Reading a binder surface on a polyketide cyclase, one substitution at a time

The surface this binder covers is built mostly from helices near the two ends of the target chain, and it is rich in arginine. The target is a polyketide cyclase from Thermosporothrix, and the binder is a 63-residue miniprotein. All structures and outcomes here are computed: each mutant is judged from a predicted model of the complex, not from a measurement.

Target sequence: MGYIRNAIVIAAPLDDVFRLTSNVRTWPTLFCEYESCTVLDEGPDTVTFRLTTHPDEQGKQCSREMVRHISQERRLTVAELLSSDEPLARLVVRWWYDPIEEHSTVMTWEQEFSLQECAPISDEKAVNYFSEQAKQQQAVMKERVERLWTSAVQERLF
Starting binder sequence: NKENDKIIESYEKAIKKNPKDIKLLKEFAKFLFMIFSETDDSELQAEYVKIYDKYSIKLEKLQ

Computed backbone of the complex, before any changes:
């Protein structure tokens, strides 16, 4: 059983951060890890999708299928693993957003996972690995969202 | 939408002719940000965000 929590400050308003990052179709653009996101099914507050990573040095790609529940009112998403090429038995991912000021947002990711018995690594090593990956992914997303927002603010002011 | 596609095509043609024109790039980025912020269509939003990211990177390299 592993548990990971990462938070980052994004210099953009809560509604813009939530609207942009909650759309899984933007994730190949906002994350460095994903080559594609394919929507498999979609309802008013639910999306089922497949994420595929970029090929590694050996040409290997991994895919996950997830179902994601979106609460507009609570600014909260909860995703659950349906299937994976990785040795994951269970994954639950929660994202939520808190405003700091008019133009800054804290984006928090919470991940809870279990490995399959055949997994080649311990829970502790997996927690360390996924925590570092989440930190890197949050930093990339922060940079990309802030670039989008900063350019728009400068253009609107002038 | 058809109007936005025509505007995007026109900007991309102009930038191809003048790829280091910072003023033109800023105008295009502003337009792209506006339309991806206003659309309720998640497929169109993702398309516009992708185009905006491409030209934001170009603009950053020139500044």
């Amino acid at each position: 059983m592993g548990y990971i929590r990462n938070a980052i400050v994004i210099a953009a308003p809560l509604d813009d951060v939530f609207r942009l990052t909650s759309n899984v179709r933007t994730w190949p653009t906002l994350f460095c890890e994903y080559e594609s996101c394919t929507v498999l099914d979609e309802g008013p507050d639910t999306v089922t999708f497949r994420l595929t990573t970029h090929p590694d040095e050996q040409g290997k790609q991994c895919s996950r299928e997830m179902v994601r529940h979106i609460s507009q009112e609570r600014r909260l998403t909860v995703a659950e693993l349906l299937s994976s090429d990785e040795p994951l038995a269970r994954l639950v991912v929660r994202w939520w957003y808190d405003p700091i000021e008019e133009h800054s947002t804290v984006m928090t990711w919470e991940q809870e996972f279990s490995l399959q018995e055949c997994a080649p690594i311990s829970d502790e090593k997996a927690v360390n690995y996924f925590s570092e990956q989440a930190k890197q992914q949050q930093a990339v997303m922060k940079e990309r969202v802030e670039r989008l927002w900063t350019s728009a603010v400068q253009e609107r002011l002038f | 939408n058809k109007e936005n596609d025509k505007i995007i095509e026109s900007y991309e043609k102009a930038i191809k002719k003048n790829p280091k024109d910072i003023k033109l790039l800023k105008e295009f980025a502003k337009f792209l940000f506006m339309i991806f912020s206003e659309t309720d269509d998640s497929e169109l939003q993702a398309e516009y965000v992708k185009i905006y990211d491409k030209y934001s990177i170009k603009l950053e390299k020139l500044q």

On the target, Arg19, Arg25, Arg144 and Arg147 supply positive charge, while Leu20, Leu148, Trp149 and Ala152 offer apolar surface. The binder meets them with its second and third helices. In the starting model, binder Phe33 packs against target Ala152 and Arg156, binder Glu43 pairs with target Arg25, and binder Asp53 and Glu60 pair with target Arg147. Each mutant below is compared with the working design, the best found so far.

What does D53Y, on the binder's third helix, do to the starting design?

Result: The mutant is a better predicted binder. Asp53 packs on target Thr29 and forms a salt bridge with target Arg147. Tyr53 keeps Thr29, packs on Arg144 and Arg147, and hydrogen-bonds to Arg144. The larger aromatic side chain probably gains more by contact than the lost charge pair gave. Tyr53 joins the working design.

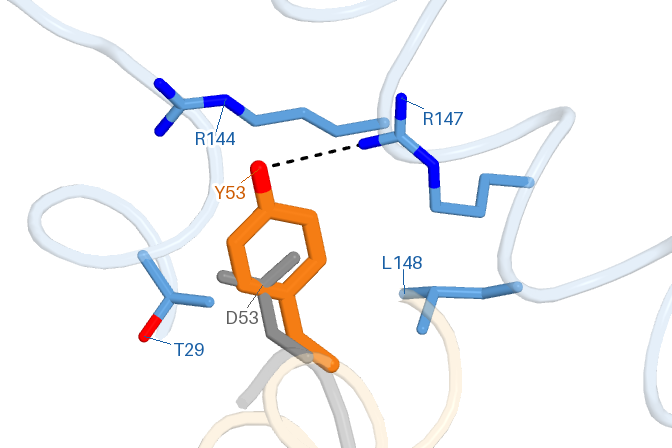
D53Y beside target Thr29, Arg144, Arg147 and Leu148, with the old side chain gray, the new one orange and the target's residues blue. Throughout, dashed lines are the polar contacts of just the one model drawn; the text goes by what most predictions agree on, which may be fewer bonds.

Does the hydroxyl at this position matter? Try Y53F.

Result: About as good a predicted binder as before. Phe53 loses the hydrogen bond to target Arg144 but still packs on Thr29, Arg144 and Arg147, and adds Leu148. Aromatic contact seems to be enough here. The working design keeps Tyr53.

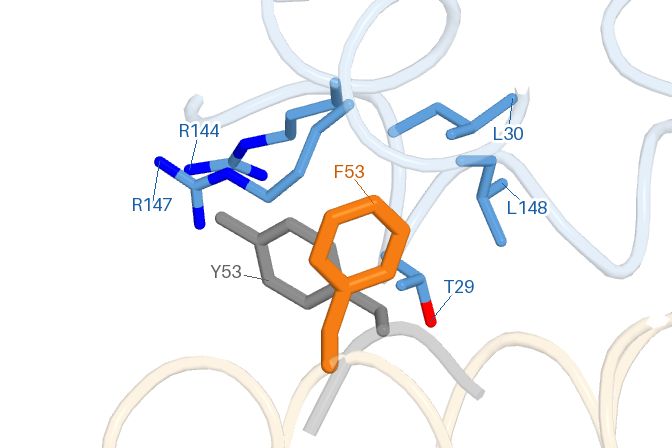
Y53F beside target Thr29, Leu30, Arg144, Arg147 and Leu148.

What about S42Y + L59A, at the start and toward the end of the third helix?

Result: There is no real change in predicted binding. Ser42 hydrogen-bonds to target Arg25 and Glu42, and its backbone bonds to target Asn23. Tyr42 keeps that backbone bond and packs on Asn23 and Arg25 instead. Residue 59 has no steady target contact as either Leu or Ala. The working design stands.

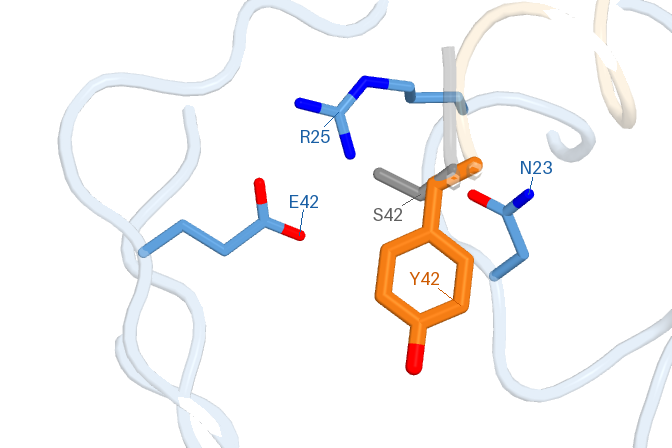
S42Y beside target Asn23, Arg25 and Glu42.

Could a long, positively charged side chain replace Tyr53? The mutant is Y53K.

Result: This is a far poorer predicted binder. The model no longer places the binder with confidence, so its new contacts can't be read. Tyr53 was touching target Arg144 and Arg147, and a lysine there probably meets repulsion from like charges. Tyr53 stays.

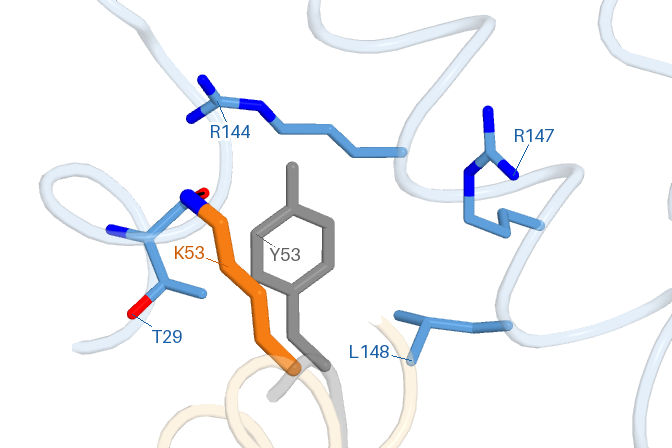
Y53K beside target Thr29, Arg144, Arg147 and Leu148.

How much depends on the end of the third helix? Consider L59Q + E60S.

Result: The pair leaves predicted binding about level. Gln59 finds no steady contact, just like Leu59. Ser60 gives up the salt bridge that Glu60 makes with target Arg147, yet the prediction hardly moves, so that charge pair may add little. Neither substitution is carried forward.

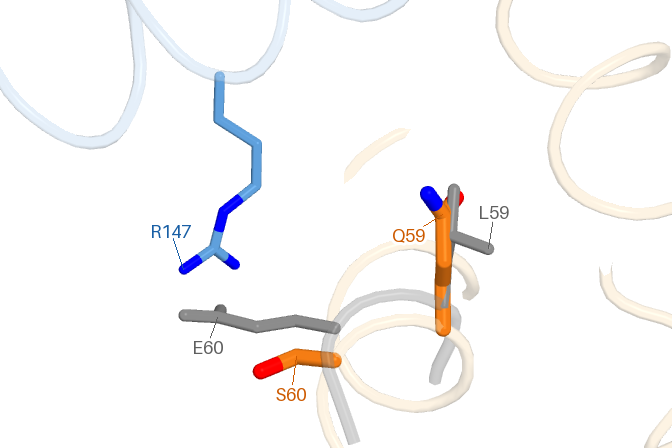
L59Q + E60S near target Arg147, with the old binder laid onto the new pose.

Would a much bulkier residue at the same spot reach the target? Try L59W.

Result: As a predicted binder, the mutant is on a par with the working design. Trp59 makes only marginal contact with target Ser151, where Leu59 had nothing steady. Size alone seems to buy little at this position, and Leu59 remains.

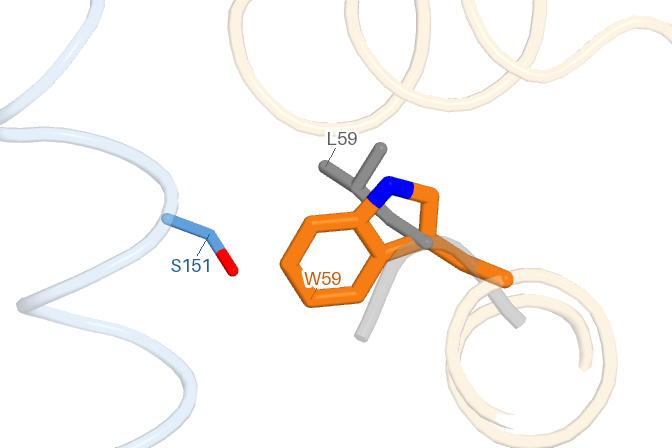
L59W beside target Ser151.

What follows from S42A + A46D, both on the third helix?

Result: A far poorer predicted binder. Before the change, Ser42 bonds to target Asn23, Arg25 and Glu42, and Ala46 packs on Arg25 and Thr26. Afterward the binder has no reliable placement. An aspartate near Arg25 is not an obvious charge clash, so the contacts don't explain the loss, and the two substitutions can't be separated. Both are dropped.

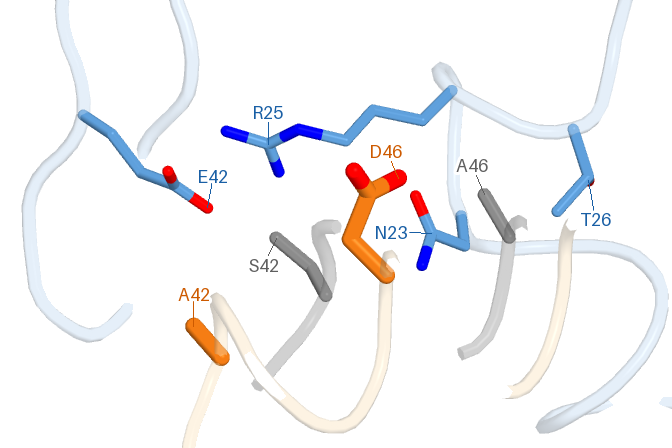
S42A + A46D near target Asn23, Arg25, Thr26 and Glu42.

Might a new aromatic make room for lysine? The mutant is Y53K + E60Y.

Result: It is again a far poorer predicted binder, with no dependable pose. Tyr53's contacts with target Thr29, Arg144 and Arg147 can no longer be relied on, nor can Glu60's salt bridge with Arg147. Lys53 alone did as badly, so Tyr60 offers no visible rescue, and its own effect stays unknown. The working design is unchanged.

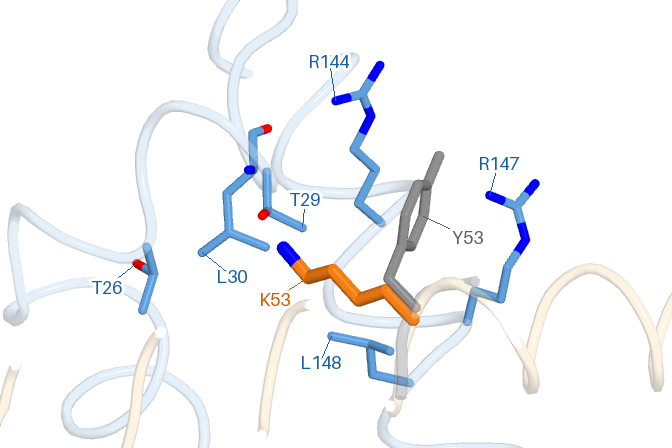
Y53K, from the Y53K + E60Y mutant laid onto the earlier design's pose, near target Thr26, Thr29, Leu30, Arg144, Arg147 and Leu148.

Is arginine any easier to accept than lysine? Look at E43D + Y53R.

Result: The prediction is a far poorer binder. Asp43 does well locally, packing on target Arg25 and forming a salt bridge with it. Arg53 still touches Thr29 and Arg144, but loses the hydrogen bond to Arg144 and sits near its like charge. That repulsion is the likelier problem, though the pair was changed together. Glu43 and Tyr53 return.

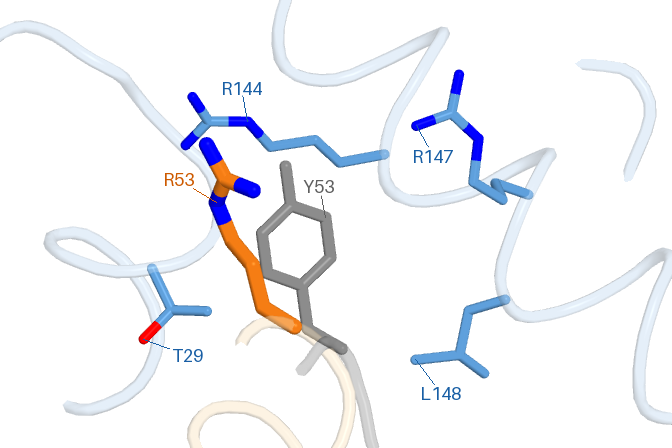
Y53R beside target Thr29, Arg144, Arg147 and Leu148.

Is an acid essential opposite target Arg25? Test E43T + K50R on the third helix.

Result: Predicted binding holds about steady. Glu43 packs on Arg25, and Thr43 hydrogen-bonds to it instead, so a polar side chain may serve as well. At position 50, lysine and arginine alike only graze target Thr29. The working design is kept as it was.

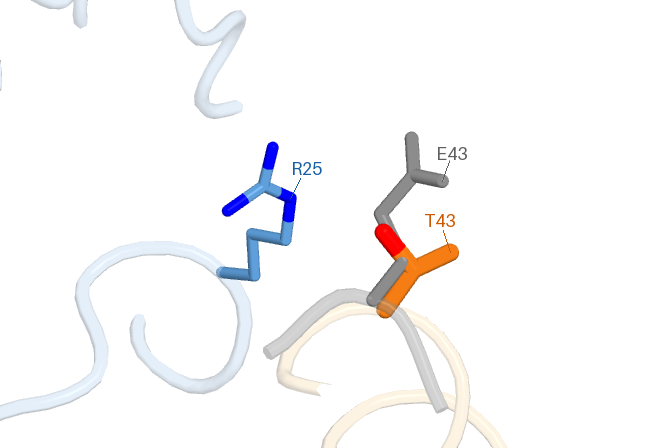
E43T beside target Arg25.

What happens with S37L + L59F, the first at the end of the second helix?

Result: The two designs are nearly equal as predicted binders. Residue 37 hydrogen-bonds to target Arg19 through its backbone, and Leu37 preserves that bond, which probably explains the tolerance. Phe59 has no steady contact, like Leu59. Neither is adopted.

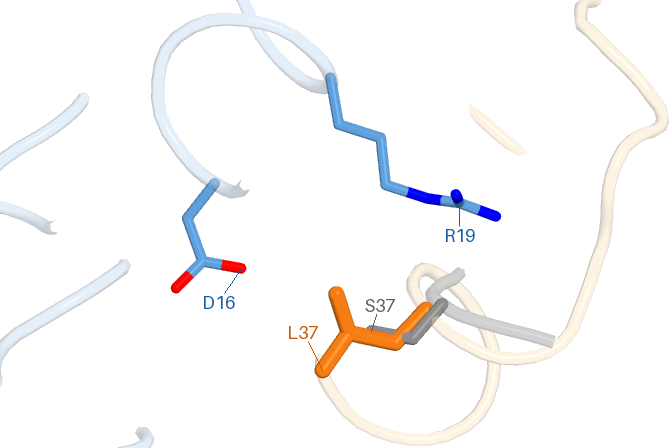
S37L beside target Asp16 and Arg19.

Now the second helix faces the apolar patch: what does F33Y + E43D do?

Result: The mutant is a better predicted binder. Phe33 packs on target Trp149 and Ala152; Tyr33 keeps both and adds a hydrogen bond to Asp16. Asp43 packs on Arg25 like Glu43, now with a salt bridge. Either gain could matter, and this pair doesn't say which. The working design now carries Tyr33 and Asp43.

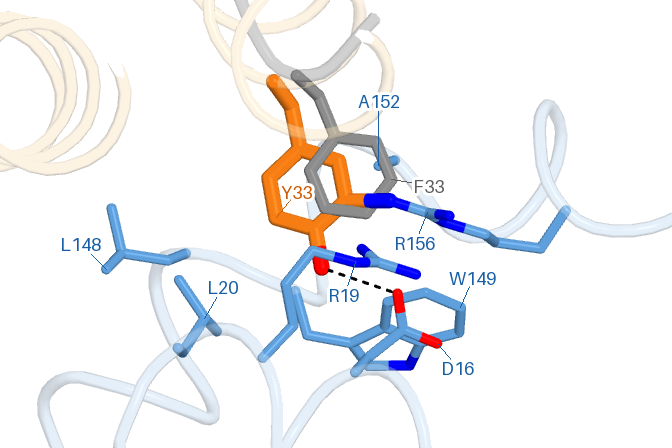
F33Y beside target Asp16, Arg19, Leu20, Leu148, Trp149, Ala152 and Arg156.

With those in place, does E60S alone cost anything?

Result: Hardly any difference in predicted binding. Glu60's salt bridge with target Arg147 gives way to a hydrogen bond from Ser60 to the same residue. Some polar contact survives, which fits the small effect. Glu60 is retained.

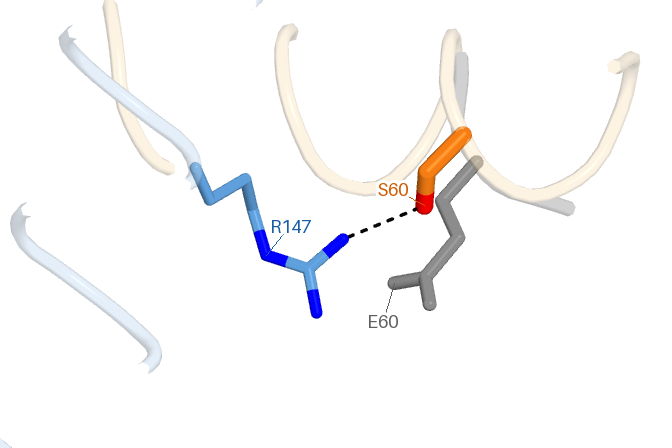
E60S beside target Arg147.

What does Y33F + S42G do?

Result: A far poorer predicted binder. Phe33 keeps its packing on target Trp149 and Ala152 but loses the hydrogen bond to Asp16. Gly42 keeps the backbone bond to Asn23 and gives up packing on Arg25. Blame can't be assigned from the pair alone. Tyr33 and Ser42 stay.

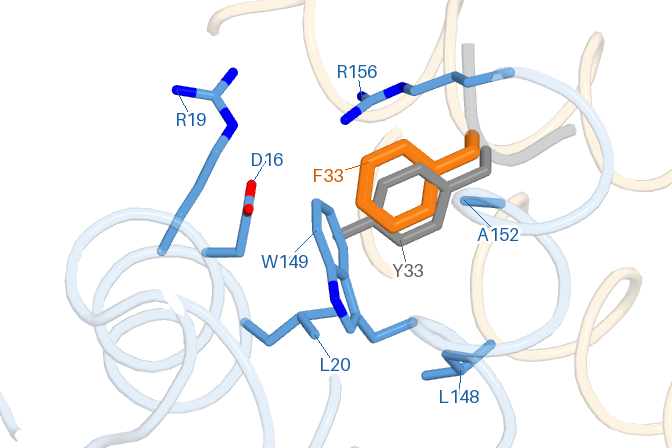
Y33F beside target Asp16, Arg19, Leu20, Leu148, Trp149, Ala152 and Arg156.

Can the second helix do without a large side chain at 36? The mutant is F36A + S56Q.

Result: It is a poorer predicted binder. Phe36 packs on target Arg19 and Leu20, while Ala36 scarcely reaches Arg19. Gln56 packs on Arg147 just as Ser56 does. The smaller side chain at 36 is the likelier cause, though other contacts shift too. Neither substitution is kept.

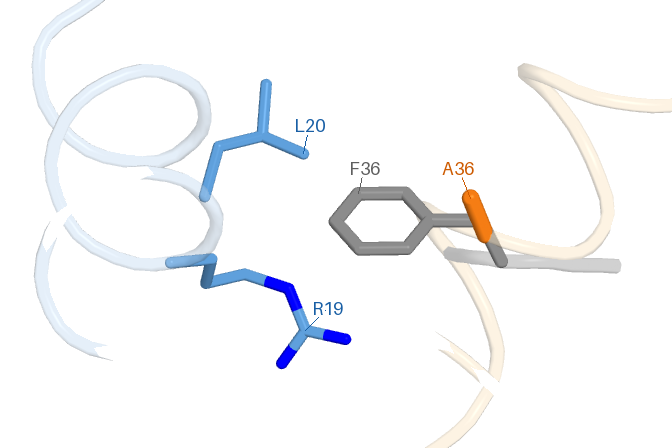
F36A beside target Arg19 and Leu20.

And Y33F by itself?

Result: On its own, this makes a far poorer predicted binder. Phe33 still packs on target Trp149 and Ala152, and even adds Leu157, but the hydrogen bond to Asp16 is gone. Losing that polar partner is the plainest explanation. It also suggests that Tyr33 mattered in the earlier pair. Tyr33 stays.

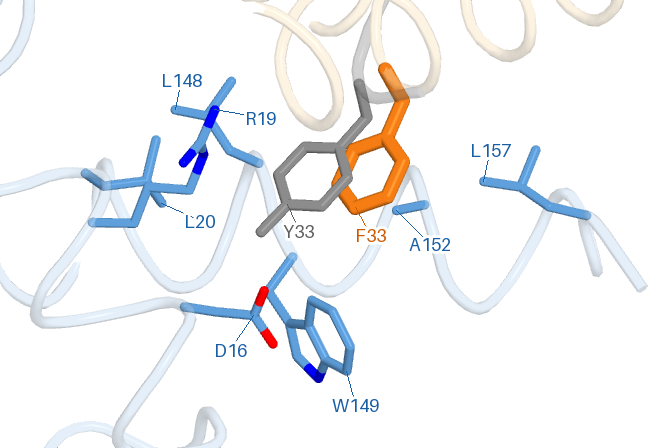
Y33F beside target Asp16, Arg19, Leu20, Leu148, Trp149, Ala152 and Leu157.

What if both tyrosines change, as Y33F + Y53S?

Result: Predicted binding is far poorer. Phe33 again lacks the bond to target Asp16, and the small Ser53 loses Arg144, keeping only faint contact with Thr29 and Leu148. Since Y33F alone does comparable harm, the share due to Ser53 is unclear. Both tyrosines remain.

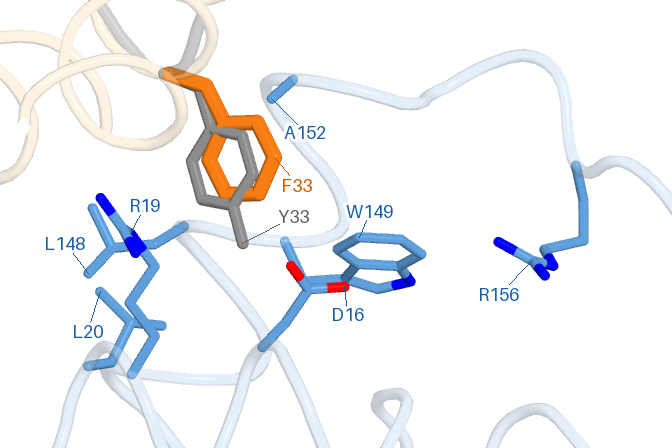
Y33F beside target Asp16, Arg19, Leu20, Leu148, Trp149, Ala152 and Arg156.

What does S42G + Y52L do on the third helix?

Result: The mutant is a far better predicted binder. Tyr52 packs on target Leu148 and Ser151, and its side chain hydrogen-bonds to the backbone of Leu148. Leu52 drops that bond and packs on Leu148 and Ala152, while binder Ala29 now reaches Ser151 and Ala152. An apolar side chain probably suits these neighbors better. Gly42 keeps the backbone bond to Asn23, and its share of the gain is not isolated. Both substitutions enter the working design.

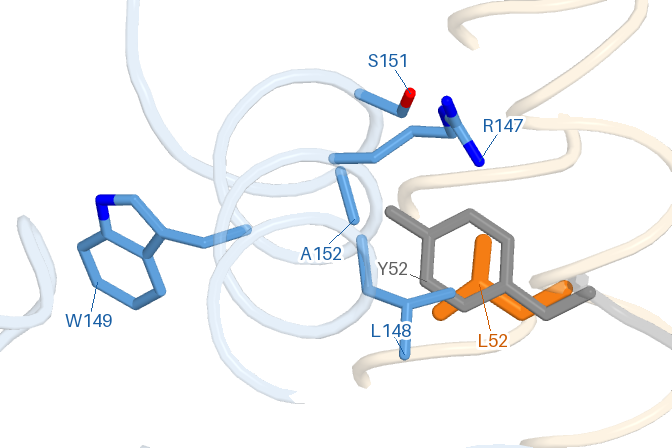
Y52L beside target Arg147, Leu148, Trp149, Ser151 and Ala152.

Does Y53F + S56Q change the picture?

Result: Predicted binding stays about the same. Phe53 loses hydrogen bonds to target Arg144 and Arg147 but packs on both, as well as on Thr29 and Leu148. Gln56 still packs on Arg147 and adds a hydrogen bond to Ser151. Binder Ala29, however, loses its contacts with Ser151 and Ala152. The working design keeps Tyr53 and Ser56.

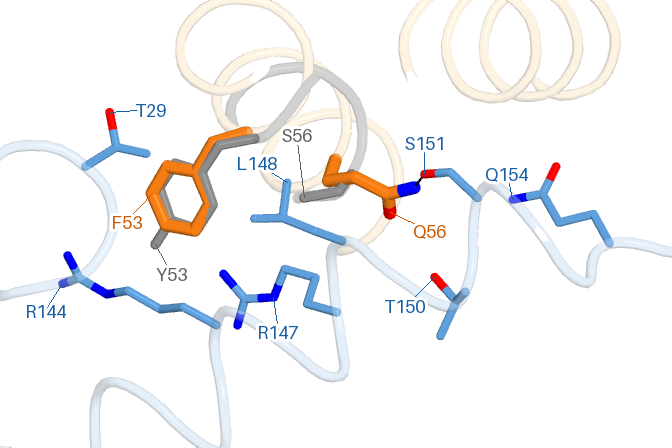
Y53F + S56Q beside target Thr29, Arg144, Arg147, Leu148, Thr150, Ser151 and Gln154.

The best design overall is therefore the S42G + Y52L mutant. Relative to the start it carries F33Y, S42G, E43D, Y52L and D53Y, and it is a far better predicted binder than the starting design.

Final binder sequence: NKENDKIIESYEKAIKKNPKDIKLLKEFAKFLYMIFSETDDGDLQAEYVKILYKYSIKLEKLQ

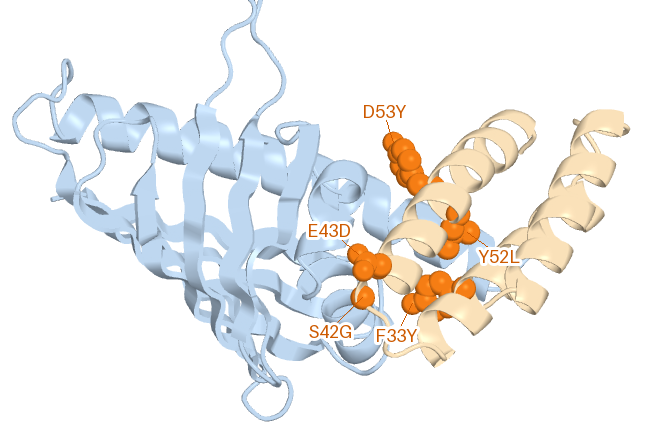
The whole final complex, with the target pale blue, the binder pale orange and the side chains that differ from the start shown as orange spheres.

What does this target want from a binder? The predictions favor an aromatic residue at position 53, against target Thr29, Arg144 and Leu148. Tyrosine and phenylalanine do about equally well there, while lysine and arginine, near the target's own arginines, are to be avoided. Position 33 favors tyrosine, which packs on Trp149 and Ala152 and also bonds to Asp16; phenylalanine loses that bond and much of the predicted binding.

Position 36 appears to need a large apolar side chain against Arg19 and Leu20, though alanine was tried only alongside another substitution. Leucine at 52 suits Leu148 and Ala152, with the caution that it arrived together with Gly42. At 43, aspartate can pair with Arg25, but threonine is tolerated in a pair, so an acid is not clearly required. The combination of Ala42 and Asp46 is best avoided, even though its failure is unexplained.

Other positions are forgiving. Residue 59 accepts very different side chains, serine can replace Glu60, and Leu37 is tolerated because the contact there runs through the backbone. The predictions favor spending design effort on the aromatic and apolar contacts at 33, 36, 52 and 53, and keeping positive charge away from Arg144 and Arg147. Whether any of these designs binds in reality remains unknown.